Designing a minibinder against a Nocardia DUF3558 protein

The target is a DUF3558 domain-containing protein from Nocardia, possibly just one domain of it.

Target sequence: MACAVALASGCGADDADDGPTGSALFDPCTDIKNGTFRKAGFDPATKTHPAPDTFPQRCAVDRTGGGGLVLEHVMNIGPNSAYERALGYARSDVNGHPTTTTINGREAFTTPQSLAVLDKTIPMGCDAYLRTKLGTLRIGMATDAATCKGVLEAATVLEPSLGRDR

The starting binder, 64 residues long: MKREYLSREDIIELSKFILKKRGKPKEAENFSDYNEFGLKALVKQAEEEGDFDLLEEIKEYISR

Computed backbone of the complex, before any changes:
Amino acid sequence: MACAVALASGCGADDADDGPTGSALFDPCTDIKNGTFRKAGFDPATKTHPAPDTFPQRCAVDRTGGGGLVLEHVMNIGPNSAYERALGYARSDVNGHPTTTTINGREAFTTPQSLAVLDKTIPMGCDAYLRTKLGTLRIGMATDAATCKGVLEAATVLEPSLGRDR
Amino acid sequence: MKREYLSREDIIELSKFILKKRGKPKEAENFSDYNEFGLKALVKQAEEEGDFDLLEEIKEYISR
């Protein structure tokens, strides 16, 4: 079609993928290379795409030896920053303790996660949120520690897969 | 031994348990991964519905 060829600009992007689509739609399951998952300590053979019709930018992968990682790129809704919304939510959560930081120079924050049921609260991991041009990359790590060190280490290895243009 | 945190397996298992208790076994099959919003939403729904029997079961699970 002319727009796919015009996207390729009259066949100008002959070996490039669909760059505009790839820039707008980051799929962690396909856009993060298997070697990168392994460097982060995860087994890419366990990758799943949970509810792909509902969450096309979500990926789940297991750690070698147990425990897991969920990644999701959440798009902005018009002018509303998904990153700022996530940070605002984490700041307003009575159990939230967001810590702003940078990951490879990219603006980010981490926040511990917990479940509250009646009068009981229990930790259930940590999330890292990385700002992107079109939204935020959430990296959720169910871990045995409330320090967020694990998700920070994983995010440092995974962040380059977003590239300079995301 | 006392549970100190919910592992990924715990989150999946508890979410599936809640979905089955609410008569949604198909949704339980699709709840395959760590998703704190999903489990938190299931608990919030039980709270909004006033299903205190289910909330006590969930509390018992996380307290072991």

The site centers on the target's stretch from Gln113 to Asp127, rich in nonpolar side chains such as Leu115, Val117, Ile122 and Met124, with neighboring strands and loops alongside. All structures here are computer models, and every binding outcome is predicted from them, not measured. Each variant is compared with the parent, the best design up to that point.

Problem. In the starting binder, loop residue Tyr5 touches target Pro123, Thr143 and Asp144. In helix 1, Arg8 forms a salt bridge with target Asp62 and Ile11 rests on target Met124, while loop residue Asp33 only grazes the target. Is Y5M/R8Y/I11Q/D33E predicted to hold on as well as the start?

Solution. Yes, and even better, so it becomes the parent. Met5 lies against target Pro123 and Met124, Tyr8 hydrogen-bonds to target Asp62, and Glu33 makes no steady contact. Gln11 keeps the Met124 contact and adds a hydrogen bond to its backbone, which isoleucine's side chain cannot make. That may help, though the replacements share the credit.

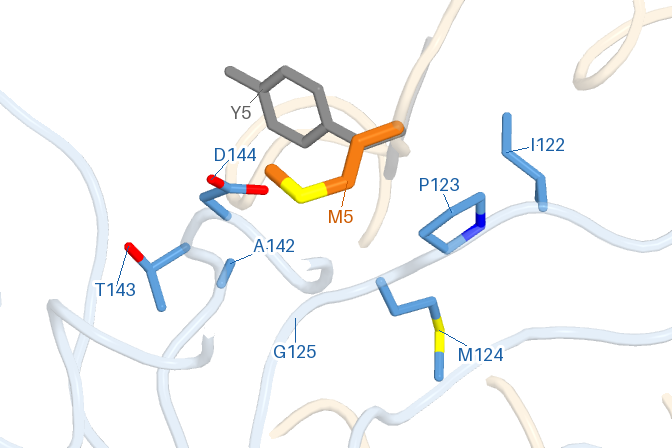
Y5M near target Pro123, Met124 and Thr143, with the old side chain gray, the new one orange and target residues blue. The close-ups each come from a single predicted structure, whose polar contacts are dashed; the text goes by what most predictions agree on, which may be fewer bonds.

Problem. Binder Met5 touches target Pro123 and Met124, Ser32 and Phe37 brush target Pro50 and Arg58 respectively, and Lys20 has no steady partner. True or false: M5F/K20I/S32K/F37E changes predicted binding very little.

Solution. True, and the parent stays. Lys32 and Glu37 form salt bridges with target Asp62 and Arg58, but Glu37 also nears target Glu72, and Phe5 keeps only Pro123. Gains and losses may cancel.

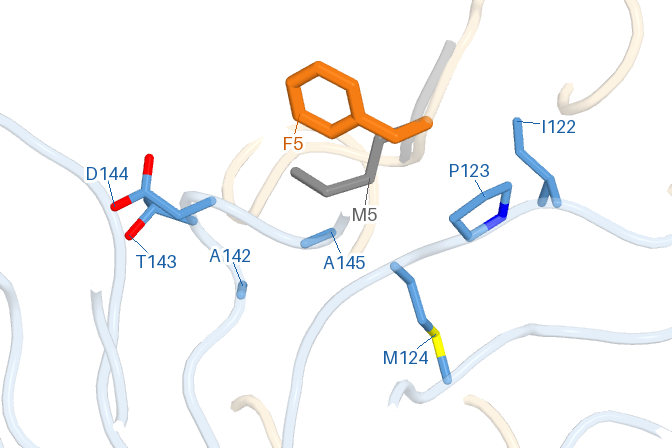
M5F near target Pro123, Met124 and Ala142.

Problem. Binder Leu6 nestles against target Leu115, Ile122 and Met124, its backbone hydrogen-bonded to that of Pro123. Ile62 in helix 4 meets target Val117, Lys120 and Ile122, while Tyr34 and Phe37 make little contact. Does L6P/Y34L/F37I/I62R improve predicted binding, or is it a liability?

Solution. It is a severe liability and is dropped. The model finds no reliable placement for the binder. Proline could disrupt the backbone pairing and arginine brings charge to a greasy patch, but neither is tested alone.

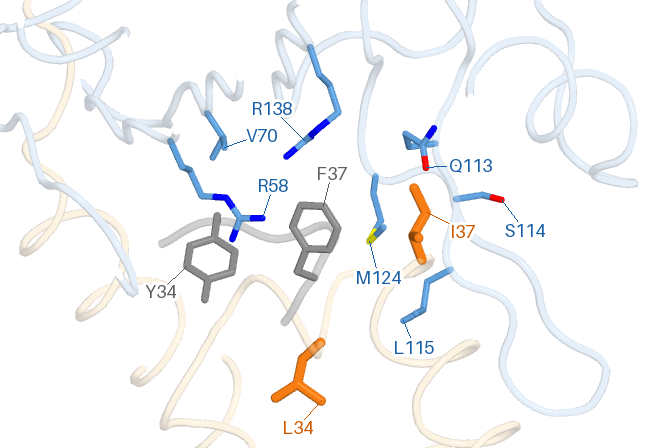
F37I and Y34L, overlaid on the parent's pose, near target Arg58, Val70 and Arg138.

Problem. Binder Tyr34 sits in a loop without a steady target partner. Is predicted binding enhanced by Y34M?

Solution. No, it is essentially unaltered, and the parent stays. Met34 reaches target Pro50, apparently too small a gain to matter.

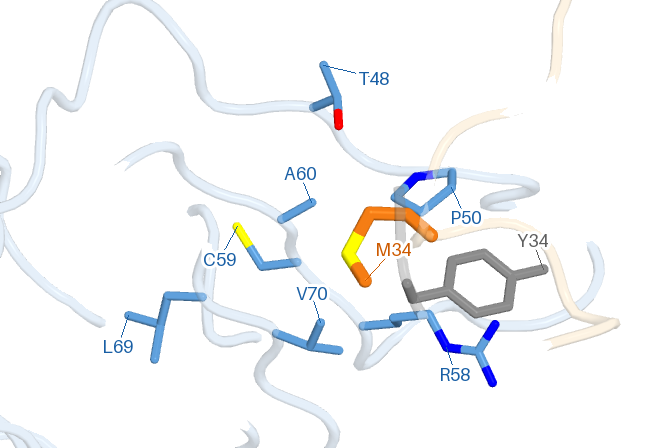
Y34M near target Pro50, Ala60 and Val70.

Problem. Binder Leu6 meets target Leu115, Ile122 and Met124. In helix 3, Lys40 hydrogen-bonds to target Gln113 and the Ser114 backbone, and Val43 touches target Leu115 and Val117. Is predicted binding better after L6V/K40Y/V43I, or not?

Solution. Not; it is far worse, with no trustworthy pose, and is discarded. Shortening one central side chain, enlarging another and removing lysine's amine may together spoil the fit.

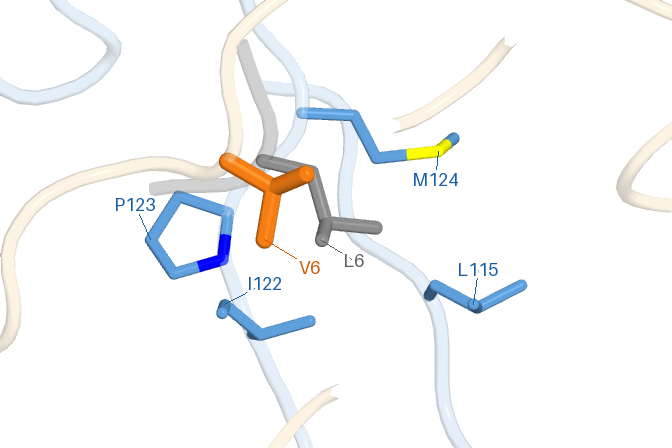
L6V, overlaid on the parent's pose, near target Leu115, Ile122 and Met124.

Problem. Binder Lys2, in the opening loop, has no lasting target contact. Does K2L reduce predicted affinity?

Solution. No, it leaves it about as is, and the parent stays. Leu2 finds no partner either, which probably explains the indifference.

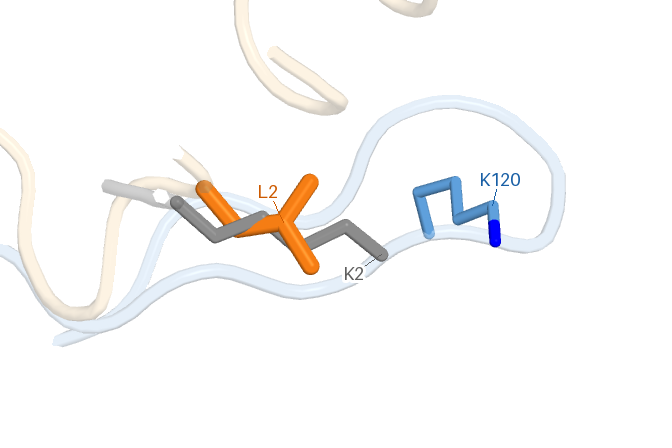
K2L near target Lys120.

Problem. Binder Leu39 in helix 3 leans on target Leu115. Is the L39M variant expected to hold on as well as before?

Solution. Yes, about as well, and the parent is retained. Met39 also reaches target Met124, while binder Val43 loses target Val117. Either nonpolar side chain seems to serve.

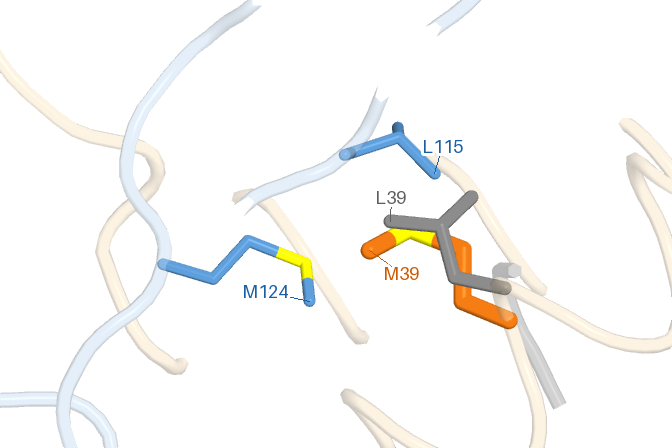
L39M near target Leu115 and Met124.

Problem. Binder Met5 touches target Pro123 and Met124, and Lys59 in helix 4 lies along target Leu118 and pairs with Asp119. Phe17 and Gln45 have no steady target partners. True or false: M5F/F17K/Q45I/K59E changes predicted binding very little.

Solution. False; it deteriorates sharply, no convincing complex emerges, and the variant is dropped. Glu59 would face the negative Asp119, and Lys17 might unsettle the binder's fold, but the cause is not isolated.

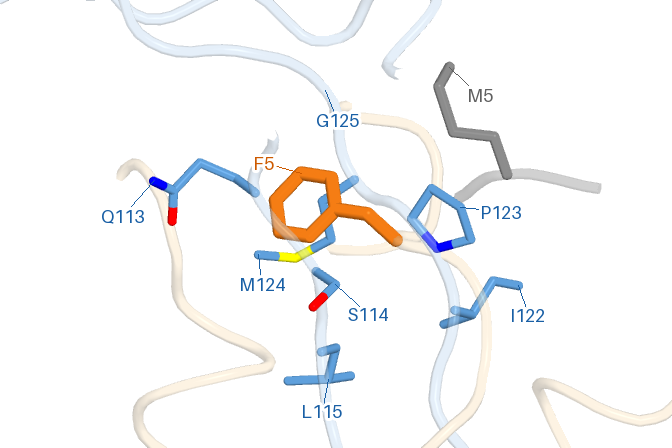
M5F, overlaid on the parent's pose, near target Ile122, Pro123 and Met124.

Problem. Binder Met5 still touches target Pro123 and Met124. Early in helix 3, Glu36 has no steady partner and Phe37 skims target Arg58. Does M5F/E36P/F37E help predicted binding, or is it a liability?

Solution. It helps, and this is the new parent. Phe5 extends to target Gly125, Ala142 and Thr143, and Pro36 meets target Met124, although Glu37 lies near the like-charged target Asp127. Binder Tyr34 now touches target Gly140 and hydrogen-bonds to the Met141 backbone. M5F and F37E appeared earlier without a net gain, so proline, often comfortable at a helix's start, may be positioning the adjacent loop. It is not tested alone, however.

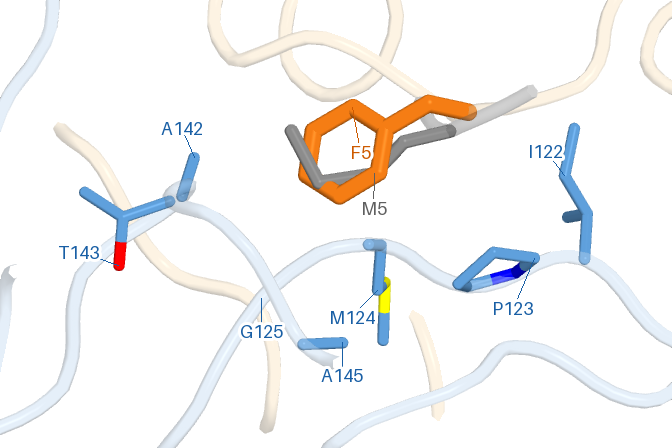
M5F near target Pro123, Gly125, Ala142 and Thr143.

Problem. Binder Gln11 hydrogen-bonds to the target's Met124 backbone. Tyr34 bonds to the Met141 backbone amid target Gly68, Val70, Gly140 and Ala142, and Glu37 is near target Asp127. Is predicted binding enhanced by Q11E/Y34F/E37P?

Solution. No, it is greatly diminished, and the parent stays. Glu11 still touches Met124 but loses the hydrogen bond, Phe34 merely grazes target Pro50, and Pro37 has no steady partner. Glutamate lacks glutamine's donor group and phenylalanine lacks tyrosine's hydroxyl, so either loss could contribute.

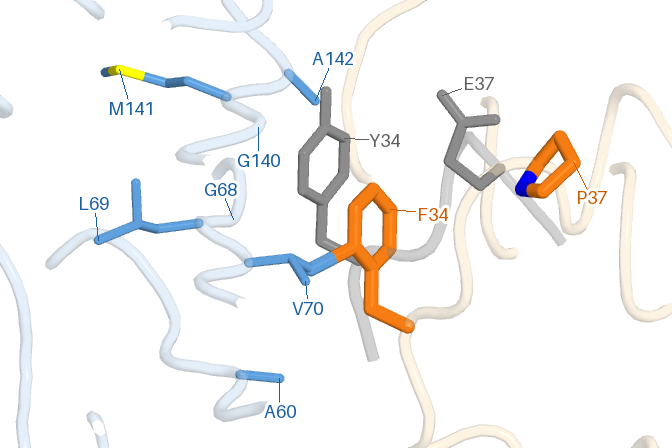
Y34F and E37P near target Val70, Gly140 and Met141.

Problem. Binder Glu47 in helix 3 just brushes target Ala116. Is predicted binding better after E47D, or not?

Solution. Not better; about unchanged, so the parent stays. The shorter Asp47 gives up a contact that was probably worth little.

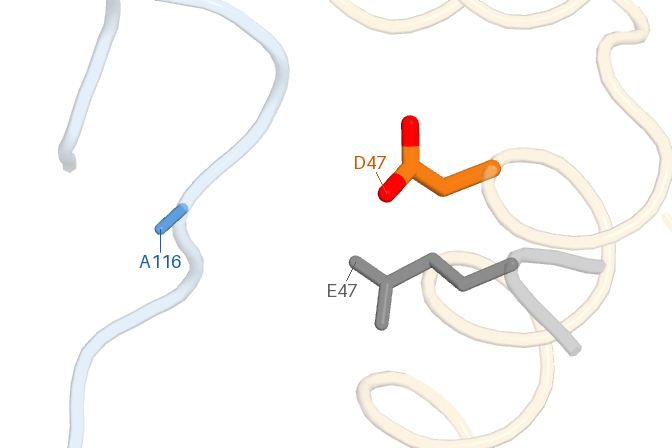
E47D near target Ala116.

Problem. Binder Phe5 spreads over target Pro123, Met124, Gly125, Ala142 and Thr143. Does F5Q reduce predicted affinity?

Solution. No, it leaves it much the same, and Phe5 is kept. Gln5 retains Pro123 and Met124 and hydrogen-bonds to the backbone of target Thr143 and Ala145. Polar bonds seem able to stand in for the ring's packing.

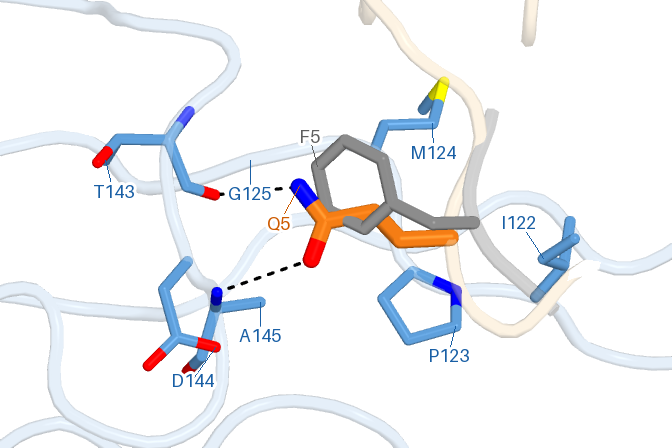
F5Q near target Pro123, Thr143 and Ala145.

Problem. Binder Gln11 rests on target Met124 and bonds to its backbone. Is the Q11A variant predicted to hold on as well as before?

Solution. No, far less well, and it is discarded. Ala11 makes no steady contact, and binder Phe5 loses target Met124, Gly125 and Ala142. Binder Tyr34 picks up a bond to the Met124 backbone, without rescuing the design. This single replacement suggests that glutamine's reach and amide anchor the region.

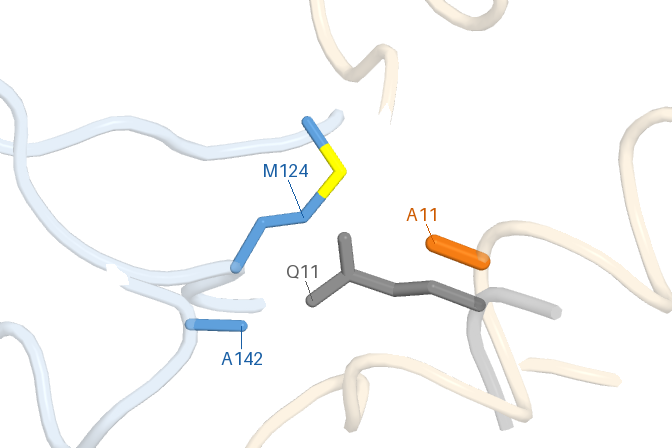
Q11A near target Met124 and Ala142.

Problem. Binder Leu6 now touches target Ile122 and Met124 and pairs with the Pro123 backbone. True or false: L6F changes predicted binding very little.

Solution. True, so leucine stays. Phe6 preserves those interactions and adds target Leu115. There appears to be room for a larger nonpolar group, but little reward.

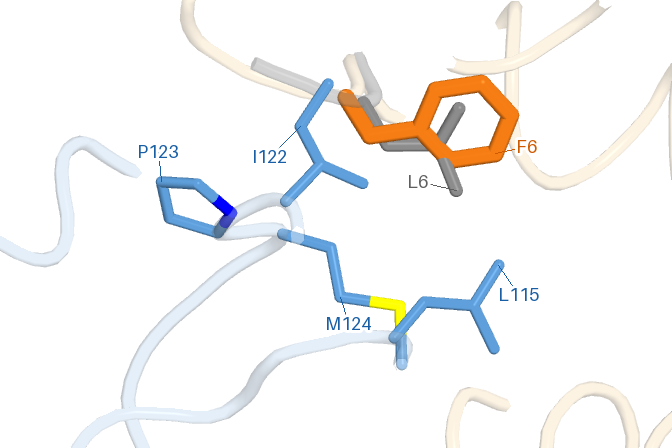
L6F near target Leu115, Ile122 and Met124.

Problem. Binder Phe31, in the loop before helix 3, has no steady target contact. Does F31I improve predicted binding, or is it a liability?

Solution. It improves it, giving a new parent. Ile31 has no target partner either, so its own contacts do not explain the gain. Binder Tyr34 gains a hydrogen bond to target Asp127 and Pro36 reaches target Gln113, perhaps because the loop settles differently.

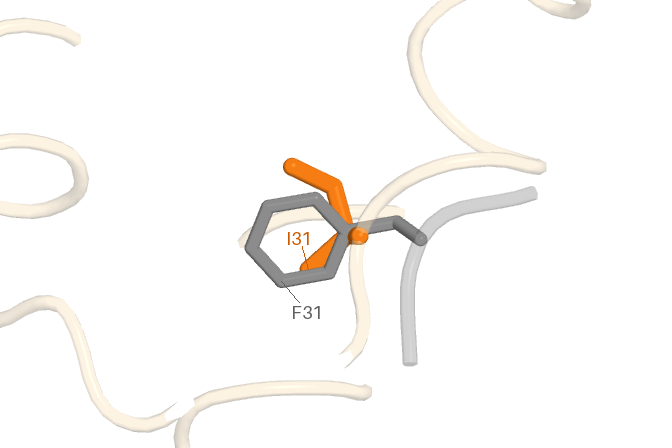
F31I, with no target residue near enough to draw.

Problem. Binder Lys20 and Ile31 lack steady target contacts, and Glu33 touches target Pro50 and Val70. Tyr34 lies against target Val70 and Gly140 through Ala142, bonding to Asp127 and the Met141 backbone. Is predicted binding enhanced by K20E/I31K/E33D/Y34P?

Solution. No, it is much diminished, and the parent stays. Asp33 forms a salt bridge with target Arg58, but Pro34 keeps only Val70. Losing the tyrosine is a likely cause, though the other replacements may contribute.

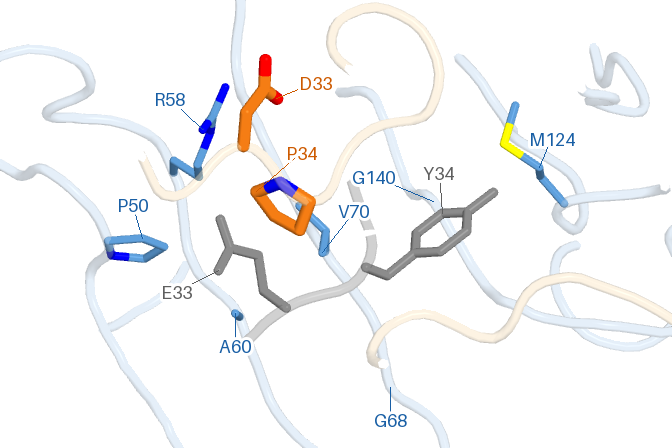
Y34P and E33D near target Pro50, Arg58 and Val70.

Problem. Arg64, at the binder's C-terminus, has no steady target partner. Is predicted binding better after R64Q, or not?

Solution. Not better; essentially unchanged, and the parent stays. Gln64 also remains unengaged, so this charge seems to matter little.

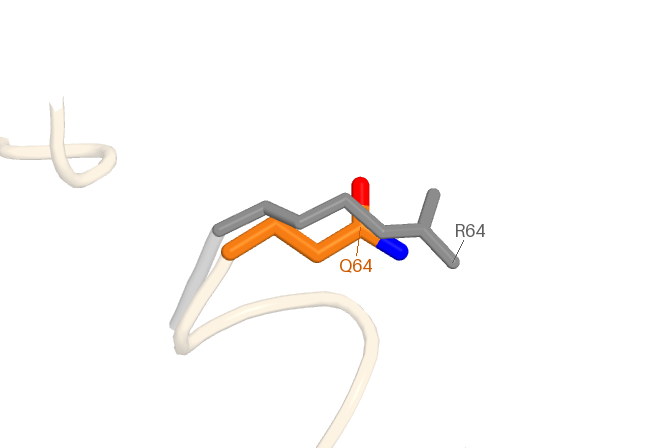
R64Q, with no target residue near enough to draw.

Problem. Binder Tyr34 touches target Val70, Gly140 and Ala142 and bonds to Asp127 and the Met141 backbone. Does Y34M reduce predicted affinity in this parent?

Solution. Yes, greatly, so tyrosine stays. Met34 still touches target Gly140 through Ala142 but loses Val70 and the hydrogen bonds. The same replacement was neutral when Tyr34 had no steady partner, which suggests that its ring and hydroxyl matter only once the loop seats them against the target.

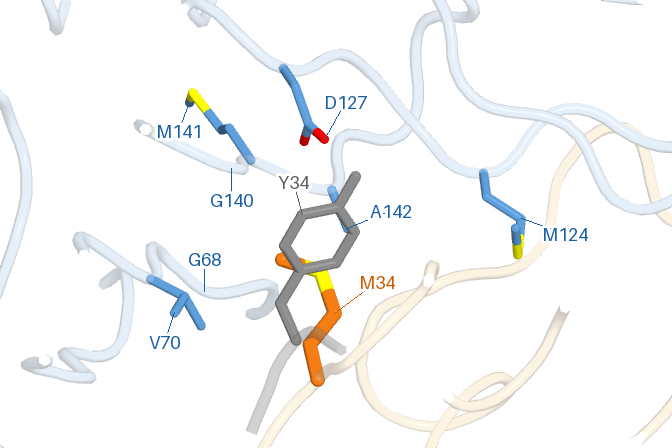
Y34M near target Val70, Asp127 and Met141.

The best design overall is the F31I parent, carrying Y5F/R8Y/I11Q/F31I/D33E/E36P/F37E relative to the start. It is predicted to bind far better than the start, with a confidently modeled interface.

Final sequence: MKREFLSYEDQIELSKFILKKRGKPKEAENISEYNPEGLKALVKQAEEEGDFDLLEEIKEYISR

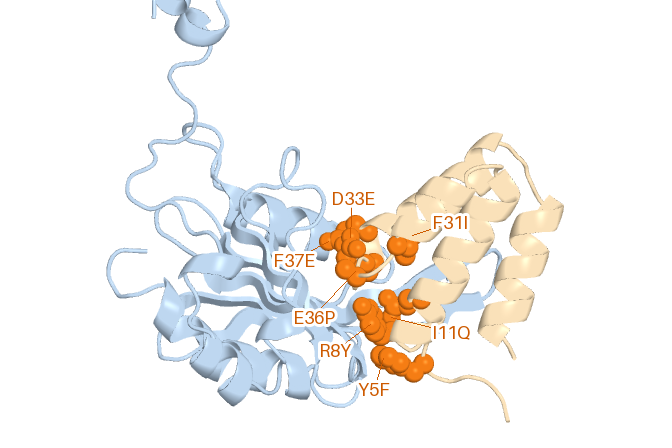
The final complex, with the target pale blue, the binder pale orange and side chains that differ from the start as orange spheres.

What does this target want? The predictions favor nonpolar cover over its Leu115, Val117, Leu118, Ile122 and Met124, supplied by binder Leu6, Leu39, Val43, Leu55, Ile58 and Ile62. Around that cover they favor well-placed polar groups, above all Gln11 at the target's Met124 backbone and Tyr34 at its Asp127 and Met141, in a design with Ile31 and Pro36. Binder Lys40 and Lys59 supply further links to target Gln113 and Asp119.

The models tolerate phenylalanine or glutamine at binder position 5, leucine or phenylalanine at 6 and, in an earlier parent, methionine at 39. The replacements at 2, 47 and 64 make little difference. The predictions argue against shrinking Gln11 or replacing an engaged Tyr34. Less certainly, since these changes came only in groups, they disfavor proline or valine at 6, tyrosine at 40, glutamate at 11 or 59, and arginine at 62.